Target, the ribonuclease VapC: MTAAIFVDTNVLLYALDHADQRKQTAARLWRDALWKSRLGRISFQVLEEFYVQVMKKWPNAREAARGEIRDLLTWQPVEIRGEILERAWRLQDRFQLSFWDALIVAAAQSSSCRYLLTEDLQHDQEIDGLRIVSPFACEPDSLLS

Starting binder, an 87-residue miniprotein: MANKITLKNLLQMVERLKQYKKWAKSGKPTDYEFYFSRQKSIIEAWLEDDVDKEDKEEVVKKLSKQKKKTDEKYKERFKELIELLLQ

The site lay mainly on target helices, taking in R28, R31, D32, W35 and K36 on one stretch and A64, E68, D71 and T74 on another, with H18 and R38 in flanking loops. All structures and outcomes here were computed, not measured. Each step made swaps in the template, the best binder up to that point.

## Step 1: N3Q

Binder N3, in the N-terminal loop, lay against target R38 and W75 and hydrogen-bonded to the backbone of G40. With N3Q, predicted affinity fell, and the swap was dropped. Glutamine bonded to target R38 and W75 but not G40, suggesting that the shorter amide fitted better.

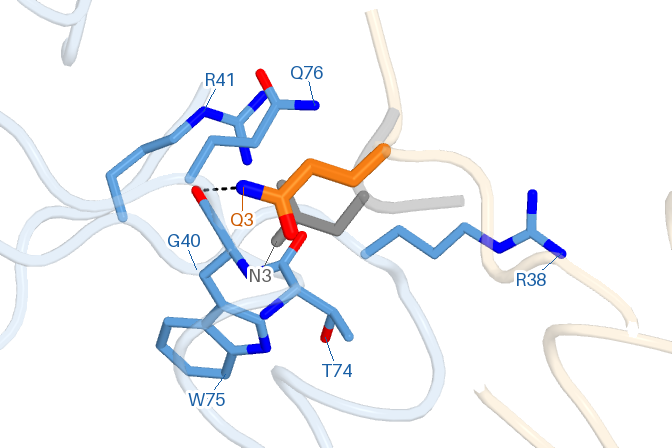
N3Q near target R38, G40 and W75, with the old side chain gray, the new one orange and target residues blue. The close-ups each come from a single predicted structure, whose polar contacts are dashed; the discussion ignores those that don't recur across predictions.

## Step 2: P29K, S41W, E44D, D49L

Binder P29 touched target L16 and H18, S41 touched target D32 and K36, and E44 and D49 formed salt bridges with target K36 and R38, respectively. The variant ranked far worse and was discarded. It could not be placed reliably; crowding by tryptophan or lost charge pairing may have contributed.

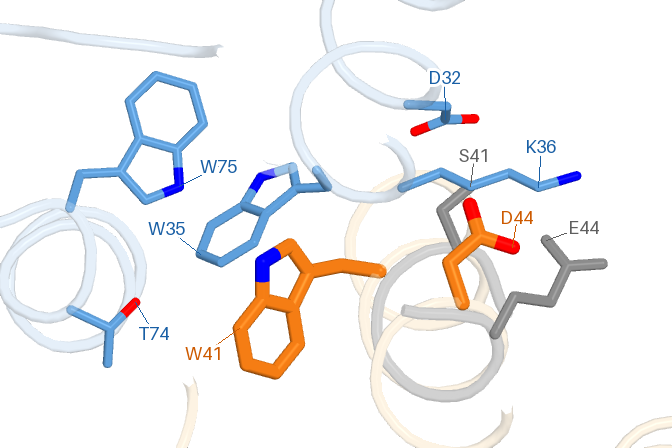
S41W and E44D overlaid on the earlier pose, near target D32, W35 and K36.

## Step 3: S37W, R38Y

On the binder's second helix, S37 hydrogen-bonded to target D32, while R38 rested against target R31 and W35 and formed salt bridges with E68 and D71. The swaps were predicted to destabilize the complex greatly, so the template stood. Tryptophan touched target L29 and D32, and tyrosine hydrogen-bonded to target D71, but these contacts probably could not replace the salt bridges.

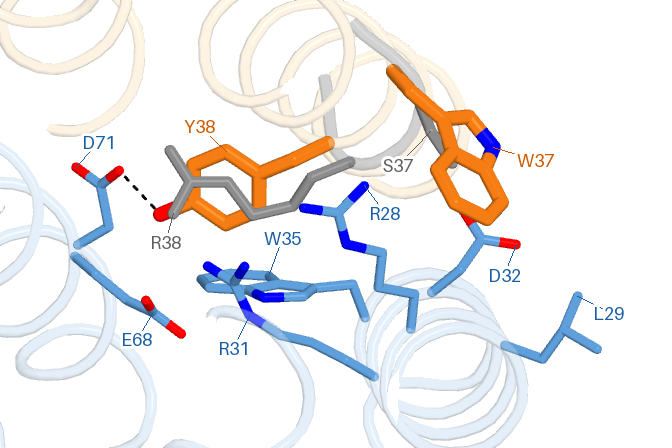
S37W and R38Y among target L29, D32, W35, E68 and D71.

## Step 4: R38I, S41D

Binder R38 bridged target E68 and D71, and binder S41 hydrogen-bonded to the backbone of target D32. Predicted affinity fell sharply, and neither swap was kept. The binding geometry was uncertain, but removing a positive charge and adding a negative one near acidic target residues was a plausible cause.

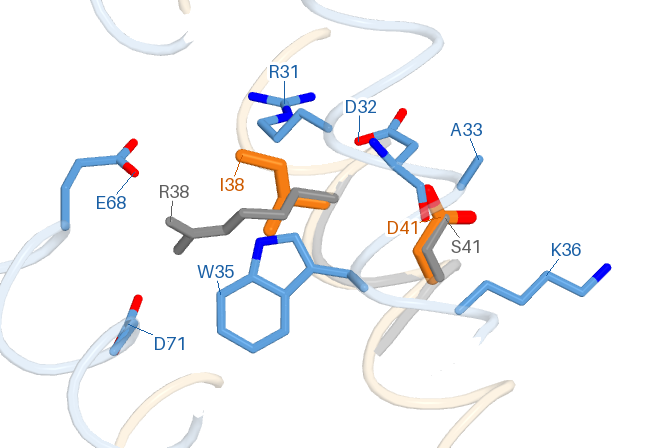
R38I and S41D overlaid on the earlier pose, near target D32, E68 and D71.

## Step 5: A45D

Binder A45 sat against target K36 and R38, its backbone bonding to the latter. A45D was computed to be highly unfavorable and was rejected. Aspartate only grazed target R38, and binder N3 lost its bond to target G40. Despite the positive charges nearby, there seemed to be little room for a carboxylate.

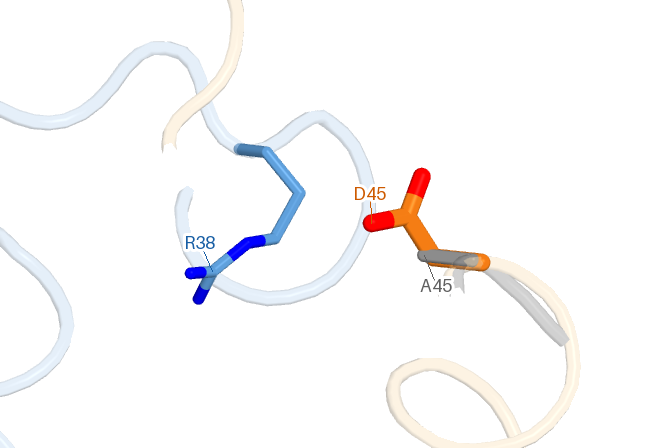
A45D near target R38, with the old binder overlaid on the new pose.

## Step 6: R16V, E44A

Binder R16, on the first helix, touched target G67 and paired with D71; binder E44 paired with target K36. By the model, the variant was far less likely to bind, and it was set aside. No dependable pose emerged. Neither replacement could form a salt bridge, though their effects could not be separated.

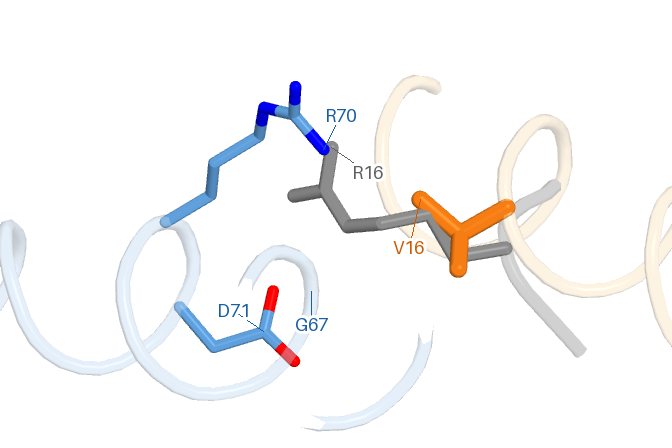
R16V near target G67, R70 and D71.

## Step 7: M13K, P29Y, T30K, F34T

Binder M13 lay against target W35 and D71. P29 touched target L16 and H18, T30 brushed target H18, and F34 contacted target A15, L16, R28 and R31. The combination ranked far worse and went no further. The binder shifted, and the other new residues made no lasting contacts as K13 paired with target D71. Binder R16 lost that partner, perhaps displaced by the lysine.

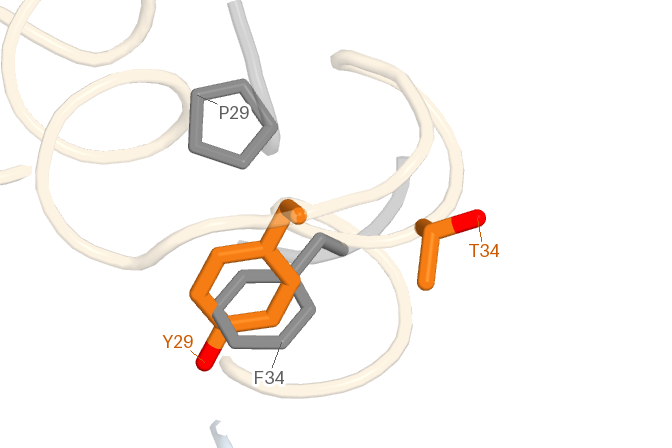
F34T and P29Y, with the old binder overlaid on the new pose and no target residue close enough to draw.

## Step 8: K4F, Y20Q, K28D, F34L

Binder K4 grazed target R38 and T74, K28 grazed target H18, and Y20 had no consistent partner; F34 lay against target A15, L16, R28 and R31. Predicted affinity fell steeply, leaving the template unchanged. With no trustworthy pose, the contacts offered no explanation.

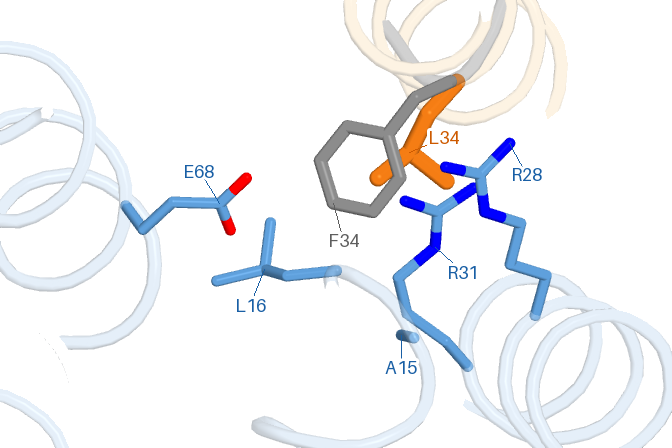
F34L overlaid on the earlier pose, near target A15, L16, R28 and R31.

## Step 9: K4Y, F34E, R38Y, A45W

Binder K4 was peripheral, whereas F34 contacted target R28 and R31, R38 bridged target E68 and D71, and A45 abutted target K36 and R38. These swaps were computed to be very unfavorable and were abandoned. The placement was unreliable, but the result echoed earlier losses when binder position 38 was neutralized or position 45 enlarged.

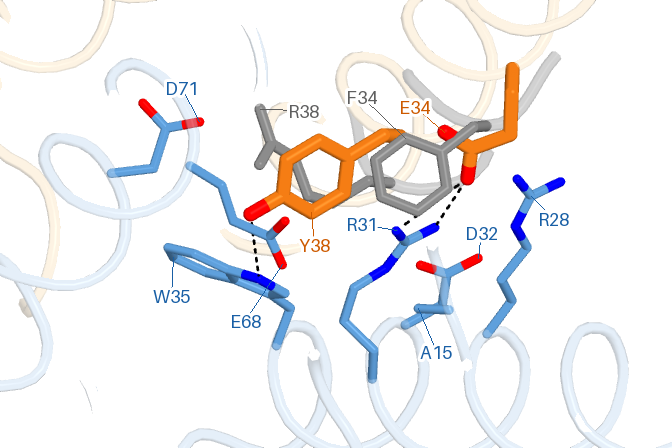
R38Y and F34E near target R28, R31, W35, E68 and D71.

## Step 10: N9E, S41A

Binder N9 touched target T74, and binder S41 lay against target D32 and K36, bonding to the D32 backbone. The pair was predicted to stabilize the complex and entered the template. Glutamate still touched target T74, and alanine kept the packing without the hydrogen bond. The contacts did not explain the gain, although alanine generally favors helices more than serine does.

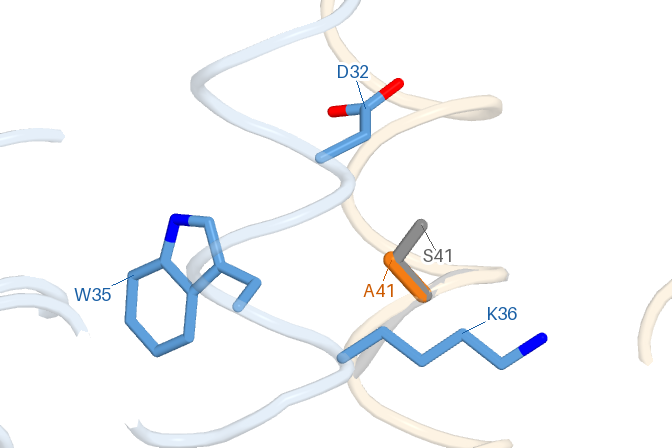
S41A beside target D32, W35 and K36.

## Step 11: E9D

Binder E9 rested against target T74. Shortening it to aspartate left the ranking about the same, and glutamate stayed. Aspartate reached T74 too, suggesting that length mattered little here, although binder A45 lost its packing with target R38.

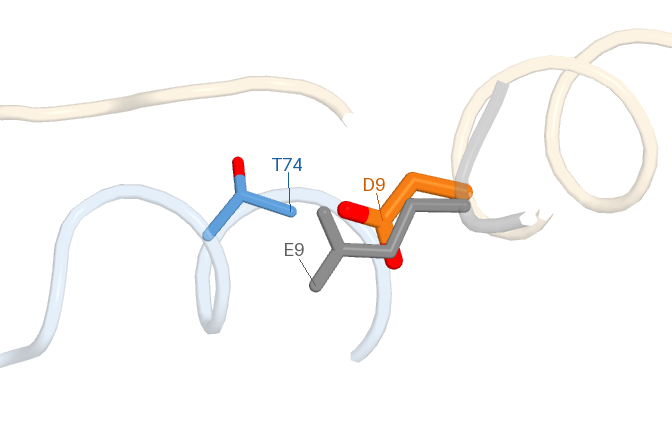
E9D beside target T74.

## Step 12: A2P

Binder A2 lightly brushed target R38 and R41. Predicted affinity was essentially unchanged by A2P, which was not adopted at this step. Proline made equally slight contact, as might be expected at the interface's edge.

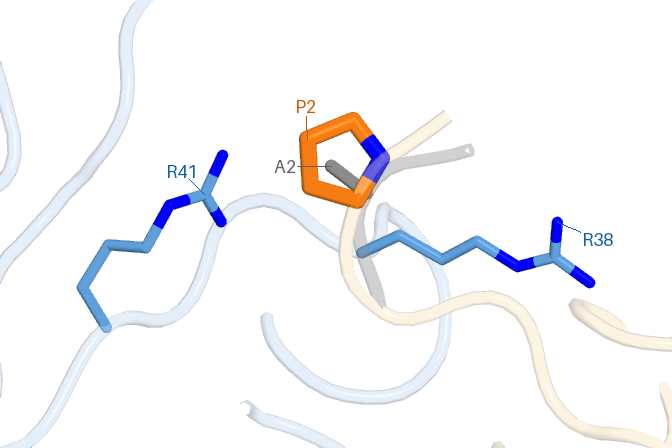
A2P near target R38 and R41.

## Step 13: M13V, S26T, E33F, E44D

Binder M13 contacted target W35, D71 and T74, and binder E44 paired with target K36. S26 grazed target N60, while E33 had no regular contact. The variant was far less likely to bind, by the model, and was discarded. Valine reached only target D71, aspartate lost the salt bridge, and binder I5 left target W35. Poorer coverage of that tryptophan may have contributed.

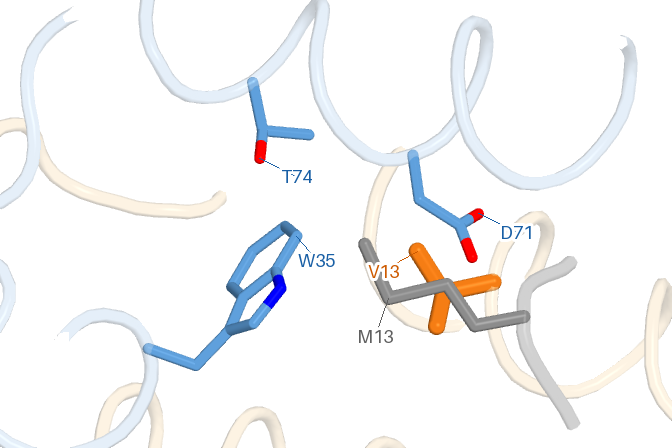
M13V near target W35, D71 and T74.

## Step 14: P29E

Binder P29, in the loop between the helices, touched target L16 and W58 and bonded through its backbone to H18. P29E was computed to be roughly neutral, so proline remained. Glutamate touched and hydrogen-bonded to target H18, perhaps offsetting the lost nonpolar contacts.

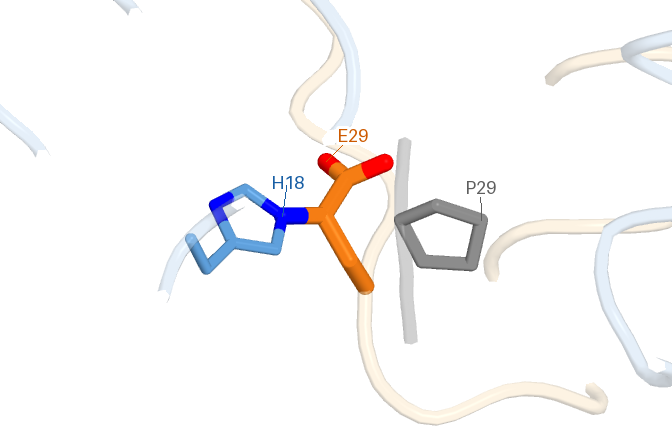
P29E near target H18, with the old binder overlaid on the new pose.

## Step 15: F34S

Binder F34 lay against target A15, L16, R28 and R31, with a backbone bond to R31. Predicted affinity rose with F34S, and the swap joined the template. Serine kept that bond and the R28 contact, while binder Y35 gained packing and a hydrogen bond with target E68. Removing the ring may have let the helix settle differently. Earlier losses involving this position had all included other swaps, so they had not shown that phenylalanine was needed.

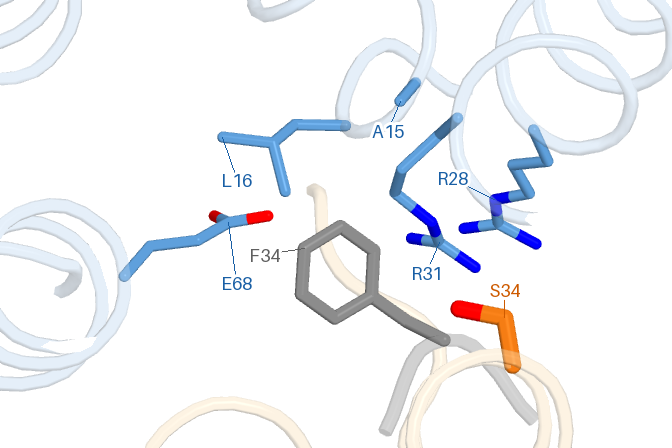
F34S among target L16, R28, R31 and E68.

## Step 16: A2P, T30L, R38K, A45G

Binder A2 skimmed target R38 and R41, and T30 skimmed target L16, H18 and R28. Binder R38 bridged target E68 and D71, and A45 abutted target K36 and R38. The variant ranked better and became the template. Proline now lay against target R38, leucine reached target A61 and A64, lysine preserved the salt bridges, and glycine kept the backbone bond to target R38. Binder E44 lost its salt bridge. New nonpolar contact with charge preserved may explain the gain, but no single swap could be credited.

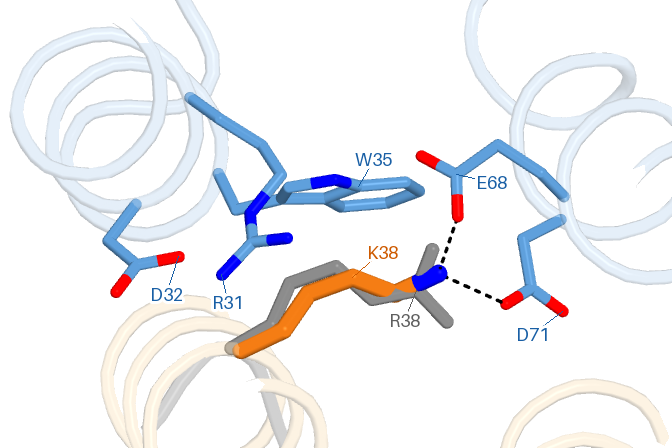
R38K among target R31, W35, E68 and D71.

## The resulting design

The best design came from step 16 and carried A2P, N9E, T30L, F34S, R38K, S41A and A45G. It ranked far better than the starting binder, with a confidently predicted interface.

Its sequence: MPNKITLKELLQMVERLKQYKKWAKSGKPLDYESYFSKQKAIIEGWLEDDVDKEDKEEVVKKLSKQKKKTDEKYKERFKELIELLLQ

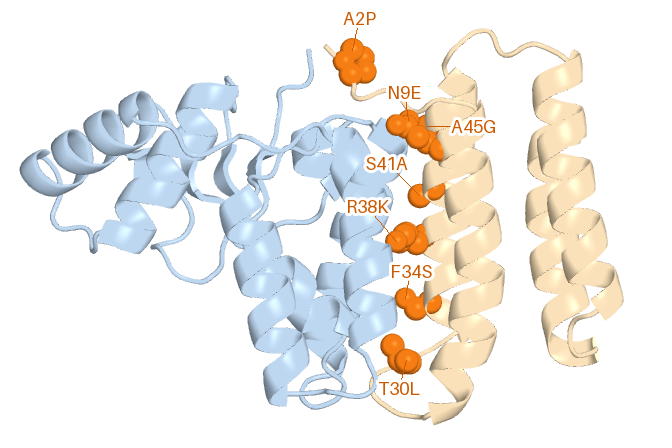
The final complex, with the target pale blue, the binder pale orange and side chains that differ from the start as orange spheres.

The predictions favored positive side chains facing target E68 and D71: arginine or lysine at binder position 38, supported by R16. Target W35 was covered by binder M13, I42 and K38. Near target R28, D32, K36 and R38, the favored designs had small residues at binder positions 34, 41 and 45, with serine preferred to phenylalanine at 34. Binder N3 suited the target loop around G40 better than glutamine, and D31 and D49 paired with target R28 and R38. Binder L30 offered a nonpolar contact to target A61 and A64, while positions 2, 9 and 29 tolerated the single swaps tried.

The clearest swap to avoid was aspartate at binder position 45. The predictions also disfavored a neutral residue at 38, loss of R16 or M13, and bulk at 37, 41 or 45, though that evidence came only from combined swaps.